The target is an XRE-family DNA-binding transcriptional regulator from Saccharopolyspora.

Target sequence: MYPSLPKLHWNLRMVAAQRGVWKSVTLQNMLAARGHRYSAGKMSALWNGKFQTIKPDDLAALCVTLNCEIGELLSFEPAQTVEPGTRLSLGTTTRETQELSE

Starting nanobody, numbered sequentially along the chain: QVQLQESGGGLVQPGGSLRLSCAASGLSFDNNVMSWYRQAPGKERELVATTGSRYGPPQYADSVKGRFTISRDNAKNTVSLQMNSLKPEDTAVYYCNLFDIESPSDDPYWGQGTQVTVSS

Predicted starting complex, target first:
Amino acid sequence: MYPSLPKLHWNLRMVAAQRGVWKSVTLQNMLAARGHRYSAGKMSALWNGKFQTIKPDDLAALCVTLNCEIGELLSFEPAQTVEPGTRLSLGTTTRETQELSE
Amino acid sequence: QVQLQESGGGLVQPGGSLRLSCAASGLSFDNNVMSWYRQAPGKERELVATTGSRYGPPQYADSVKGRFTISRDNAKNTVSLQMNSLKPEDTAVYYCNLFDIESPSDDPYWGQGTQVTVSS
């Protein structure tokens, strides 16, 4: 019995879509209207979940702008037990962590 | 090609009920957001209700909370809107909307609309 790695899910696109926000540039403009200006590159990274770190202020700005709770933007899937020999398809950071623990 | 087919609109008296339905076809993935919007004459289209997900509850416009209930059948890719205690201000064309969050496209799909008229 092998434990799976825990997962953090970044749900920005789902949460935004639930509020009628379908485009990154739309959210970027909404954030800017509230004084939170992001470069196109940073906005793209947030929109696509292609970041290694995120600042608490960024999380707060997203929650206020989208009128959501932090637990809607981030969800946690604890480690699961998997059958021997099964390898979960995980993100690069998670895969690197798994390799290091050997 | 994604297609959205709406039904259930009509004429109803104030205080009455209607149930709208929208069936989505042409999708190979289940990770999408289905919503109802409405547009009254001379007004901008507004969000009415959006399905929940495992990450959060359904969303409703303040003007319809407690009166409207959105529901979804994932096996059929169908969304419904139960509209109770209807008021004249609910009169509008109601549009089904689907956004596929895993698609590379940022464009949602829209239905053709169904008229809801609340009048004495």

All structures and binding outcomes here are computed, not measured.

Problem: The binder's Y55 (CDR2) rests against target S75, and its F99 (CDR3) against A17 and W22. Is the Y55G/F99V mutant a predicted upgrade or downgrade?

Solution: A downgrade, so the starting design remains the current lead. V99 still reaches A17 and W22, but G55 loses S75. New backbone hydrogen bonds from CDR3 to target R13 apparently cannot make up for removing the aromatic rings.

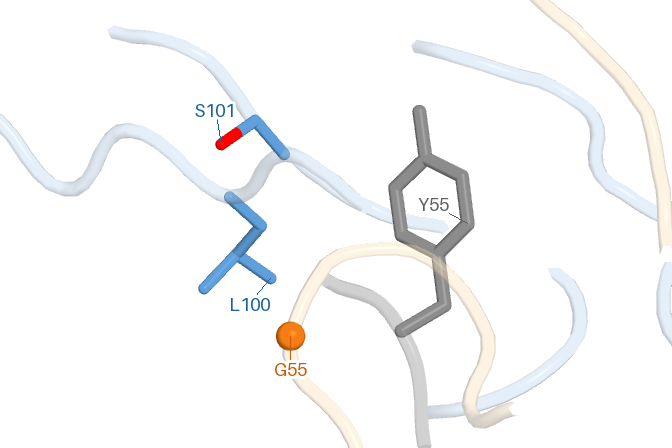
Y55G near target L100 and S101, with the old side chain gray, the new one orange and target residues blue. Only one of the repeated predictions is pictured each time, with dashes for its possible hydrogen bonds; a bond that most other predictions lack is treated as absent in the text.

Problem: Binder G52 (CDR2) grazes target Q18, while D106 (CDR3) forms a salt bridge with R13 and contacts K23. Is my colleague right that G52A/D106E should bind more poorly?

Solution: No, predicted binding is comparable, and the lead stays. A52 meets target M14, and the longer E106 trades the salt bridge for hydrogen bonds to K23, S24 and W47. Binder L47 and T51 lose their contacts, so gains and losses may cancel.

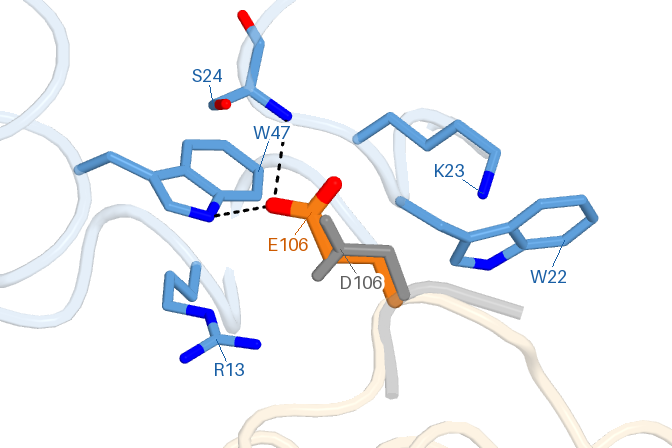
D106E with target R13, K23, S24 and W47.

Problem: In CDR2, binder T50 lies against target Q18, and Y55 against S75. Summarise the predicted consequence of T50Q/Y55S.

Solution: Greatly reduced binding. The mutant cannot be placed reliably, so its contacts are unknown. Glutamine may crowd Q18, or serine may leave too little surface at 55.

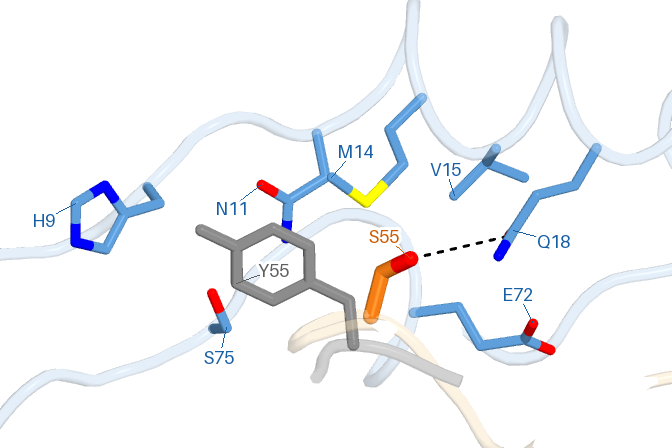
Y55S with target H9, N11, M14 and S75.

Problem: Y55H/F99R replaces the binder's rings beside target S75 and A17/W22, respectively. Quick check on the prediction: gain, loss or wash?

Solution: Loss. H55 adds a hydrogen bond to S75, but R99 keeps only W22, and binder D107 loses its salt bridge to target K23. A positive charge plausibly suits this nonpolar patch poorly, especially with R13 and K23 nearby.

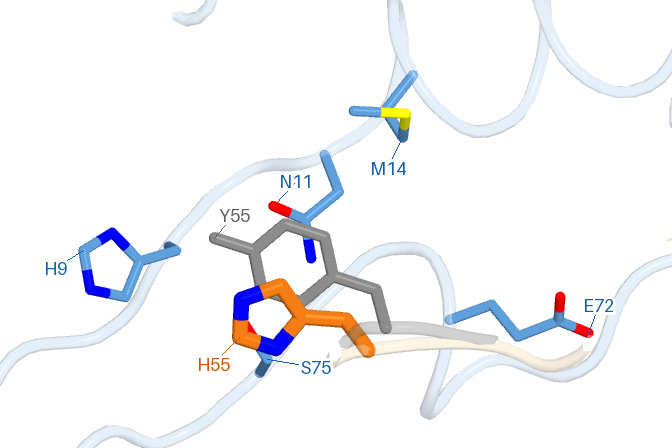
Y55H with target H9, N11, M14 and S75.

Problem: Binder T50 contacts target Q18, while R54 (CDR2) has no lasting partner. Is T50Y/R54N an expected upgrade or downgrade?

Solution: A large downgrade, with no trustworthy model of the complex. As with glutamine, a bigger side chain at 50 may not fit, though R54N could contribute.

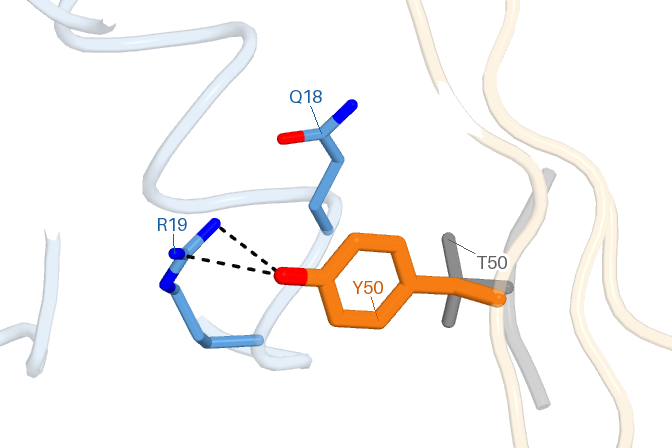
T50Y with target Q18 and R19.

Problem: Binder R54 makes no consistent contact, and I101 (CDR3) sits against R13 and M14 on a target helix. My colleague expects R54K/I101L to bind more poorly. Do you agree?

Solution: No, it is predicted to bind more strongly and becomes the current lead. K54 stays free, while L101 keeps both neighbours and adds a backbone hydrogen bond to R13. Leucine branches farther from the backbone and may settle more easily here, but neither substitution is tested alone.

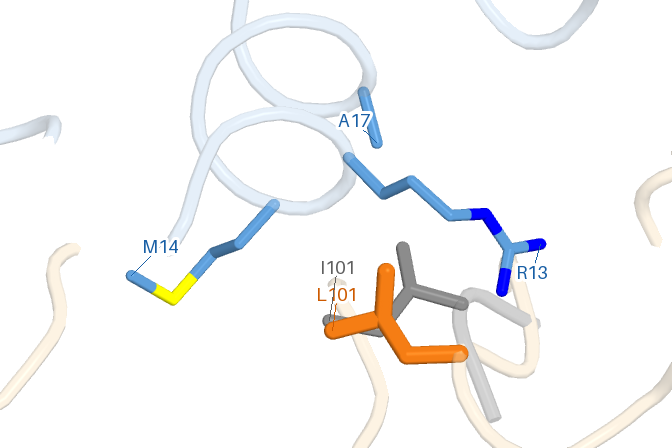
I101L with target R13, M14 and A17.

Problem: In CDR2, binder K54 has no regular partner and G56 only brushes target E72. Sum up the modelled effect of K54I/G56R.

Solution: Reduced binding. R56 contacts E72 and hydrogen-bonds to its backbone, while I54 skims target L100. However, binder T50 and T51 lose hydrogen bonds to Q18, and Q59 leaves target R19. The new contacts seem not to repay that disturbance.

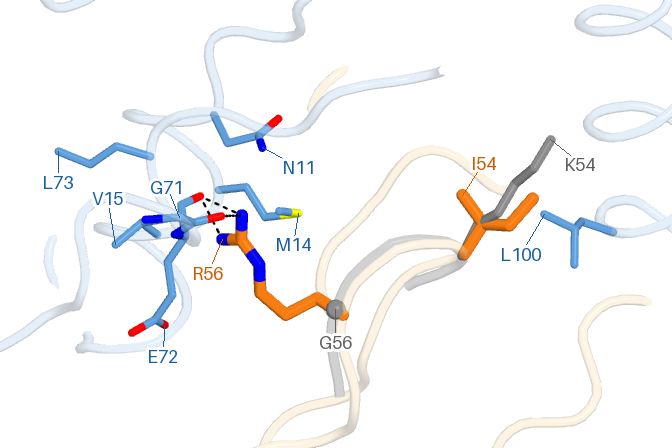
G56R and K54I with target M14, E72 and L100.

Problem: Binder Y55 leans on target S75, and P57 (CDR2) lightly touches Q18 and E72. Is Y55R/P57K a predicted gain, loss or wash?

Solution: Gain, and both substitutions enter the lead. R55 lies along target H9 and M14 and hydrogen-bonds to N11. The K57 backbone bonds to Q18, and binder Q59 to E72, although T50 and T51 lose their bonds to Q18. Arginine's reach and the backbone NH freed by replacing proline may both help.

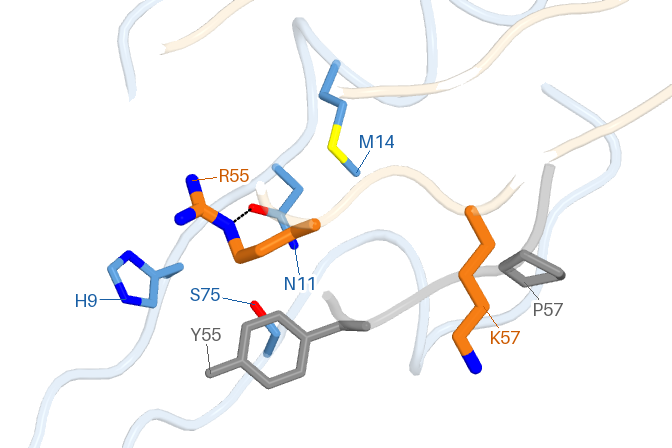
Y55R and P57K with target H9, N11, M14 and S75.

Problem: Neither binder D30 (CDR1) nor E102 (CDR3) holds on to the target. Is D30S/E102D a predicted upgrade or downgrade?

Solution: A downgrade. The new residues also stay clear of the target, so contacts do not explain the result.

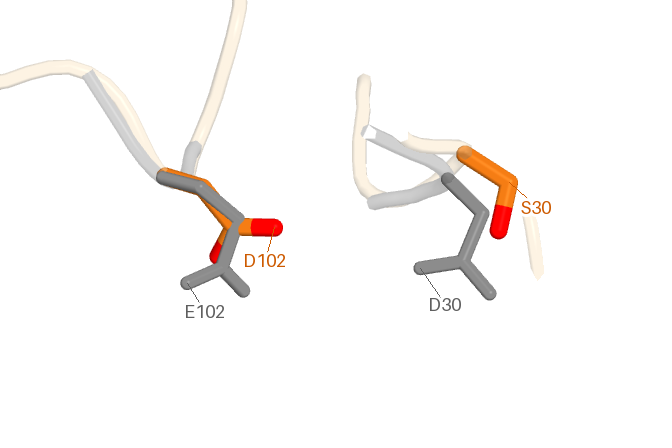
E102D and D30S, with no target residue close enough to draw.

Problem: Binder F99 now touches target R13, A17 and W22, while D106 pairs with R13, contacts K23 and hydrogen-bonds to W47. Is my colleague correct to expect poorer binding from F99V/D106E?

Solution: Yes, the prediction agrees. E106 exchanges its salt bridge for bonds to S24, and V99 falls short of R13. Binder V33 also loses Q18, and R55 loses M14. Since D106E caused no net loss alongside G52A, the smaller side chain at 99 is the likelier cause.

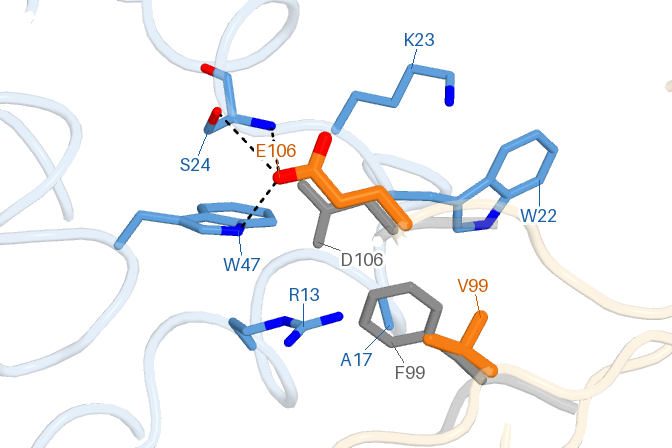
D106E and F99V with target R13, A17, W22, K23, S24 and W47.

Problem: Binder E102 is unengaged, and D106 touches target R13, K23 and W47. Summarise the computed consequence of E102D/D106E.

Solution: Essentially unaltered binding, so the lead stands. D102 stays unengaged, while E106 hydrogen-bonds to K23, S24 and W47. These bonds may roughly offset the lost R13 salt bridge.

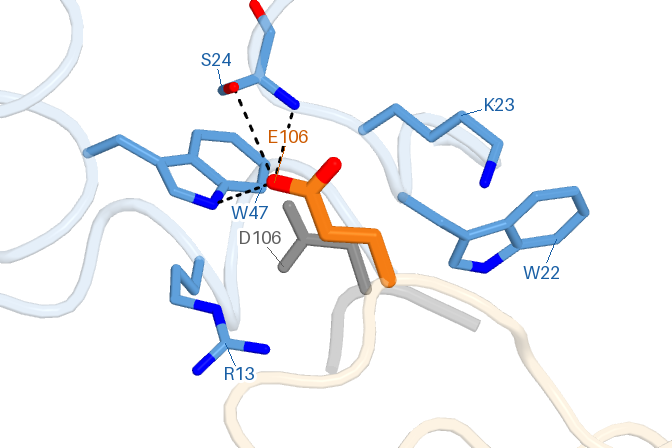
D106E with target R13, K23, S24 and W47.

Problem: In CDR3, binder D100 grazes target R13, and P108 nestles against W22. What is predicted for D100Y/P108F: gain, loss or wash?

Solution: A heavy loss, with no dependable placement on the target. The added rings may crowd the site, and removing proline may loosen the loop beside W22.

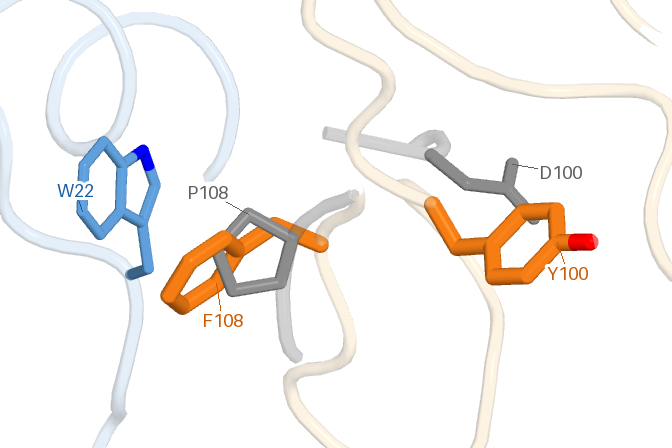
P108F and D100Y with target W22.

Problem: Binder G52 skims target Q18, and F99 spans R13, A17 and W22. Should G52R/F99L be an upgrade or a downgrade?

Solution: A steep predicted downgrade, and the binding geometry is uncertain. Position 52 appeared to accept alanine but may lack room for arginine, while leucine may cover less of the helix than phenylalanine.

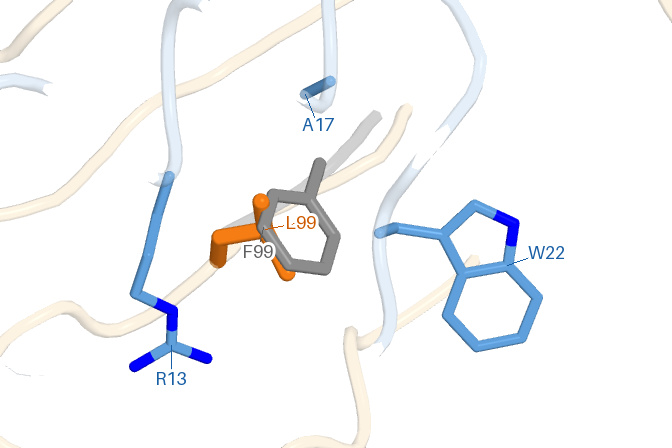
F99L with target R13, A17 and W22.

Problem: Binder D100 is in slight contact with target R13, and L101 lies against R13 and M14, its backbone bonded to R13. My colleague predicts weaker binding for D100N/L101Y. Your opinion?

Solution: Your colleague matches the prediction, which is far weaker binding. N100 still grazes R13. Y101 keeps both neighbours but lacks the backbone bond, and binder F99 loses R13. The ring may be too bulky, and removing a negative charge near R13 may also cost something.

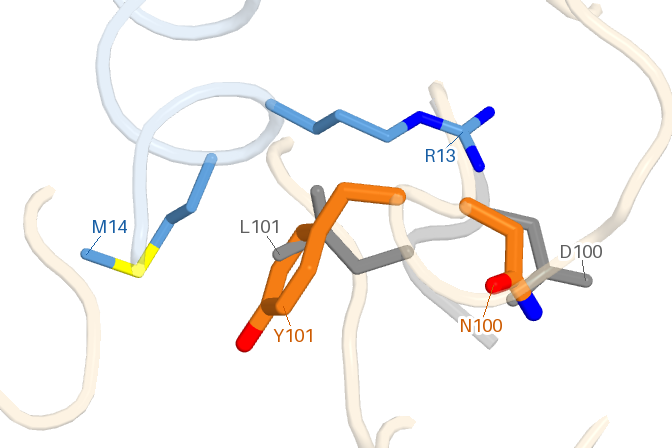
L101Y and D100N with target R13 and M14.

Problem: Binder F29 (CDR1) has no persistent target contact, and D106 engages target R13, K23 and W47. Summarise the expected effect of F29S/D106E.

Solution: Enhanced binding, making this mutant the current lead. E106 again swaps the salt bridge for hydrogen bonds to K23, S24 and W47. That swap brought no gain with other partners, so F29S may matter, but S29 stays off the target and contacts do not show how.

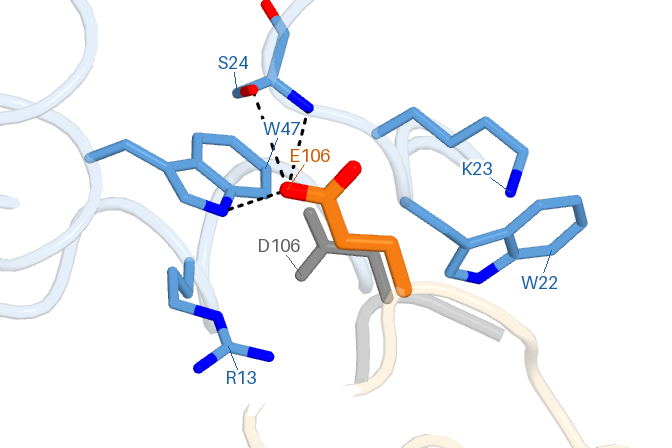
D106E with target R13, K23, S24 and W47.

Problem: Binder T50 sits against target Q18, and G56 brushes M14 and Q18. Quick check on T50E/G56S: predicted gain, loss or wash?

Solution: A large loss, and no credible arrangement of the complex emerges. Crowding at 50 would fit the glutamine and tyrosine results, though the loop may also need glycine's flexibility at 56.

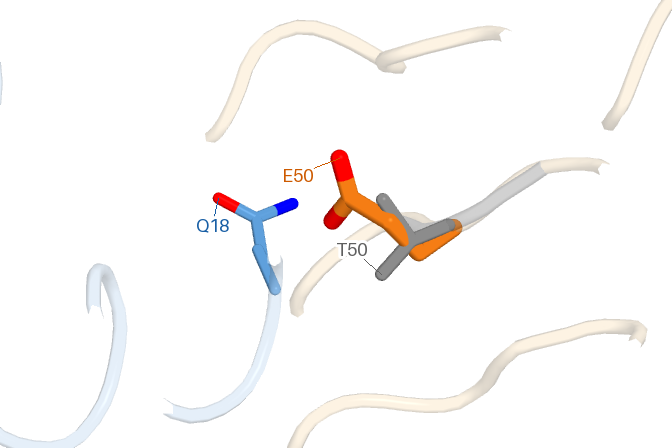
T50E with target Q18.

Problem: Binder R55 touches target H9 and M14 and hydrogen-bonds to N11, while L101 contacts R13 and M14. Is R55K/L101W a modelled upgrade or downgrade?

Solution: A severe downgrade. W101 keeps its neighbours and bonds to R13 through its backbone, and binder E102 gains a salt bridge there. But K55 disengages, and binder K57 and Q59 lose their hydrogen bonds. Positive charge alone seems insufficient at 55, and tryptophan's bulk may also displace the binder.

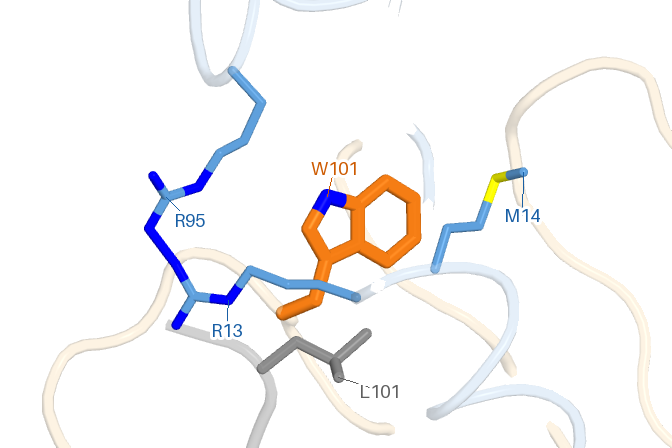
L101W with target R13, M14 and R95.

The best design carries F29S, R54K, Y55R, P57K, I101L and D106E. It has a confidently modelled interface and is predicted to bind far better than the start.

Final sequence: QVQLQESGGGLVQPGGSLRLSCAASGLSSDNNVMSWYRQAPGKERELVATTGSKRGKPQYADSVKGRFTISRDNAKNTVSLQMNSLKPEDTAVYYCNLFDLESPSEDPYWGQGTQVTVSS

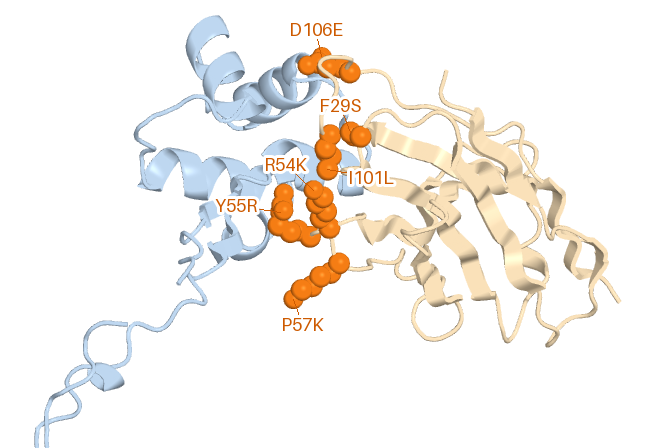
The whole final complex, with the target pale blue, the binder pale orange and side chains that differ from the start as orange spheres.

The predictions favor a snug, largely nonpolar cover for target R13, M14, A17, Q18 and W22. On the binder, that means phenylalanine at 99, a medium aliphatic side chain such as leucine at 101, and compact V33 and T50. Binder Y37, P108 and W110 surround W22, though Y37, W110 and V33 are never varied.

Around this core, the predictions favor well-placed polar groups: arginine at 55 reaching target H9, N11 and M14, a backbone at 57 able to bond to Q18, and Q59 meeting E72. In CDR3, the backbones of S103 and S105 bond to target R13, and D107 pairs with K23. Position 106 accepts either acid, with aspartate reaching R13 and glutamate the K23, S24 and W47 patch.

They disfavor larger side chains at 50, aromatic rings at 101, replacing F99, giving up G56, and exchanging R55 for lysine. Because every mutant pairs two substitutions, these preferences are inferences, best supported where a pattern recurs with different partners.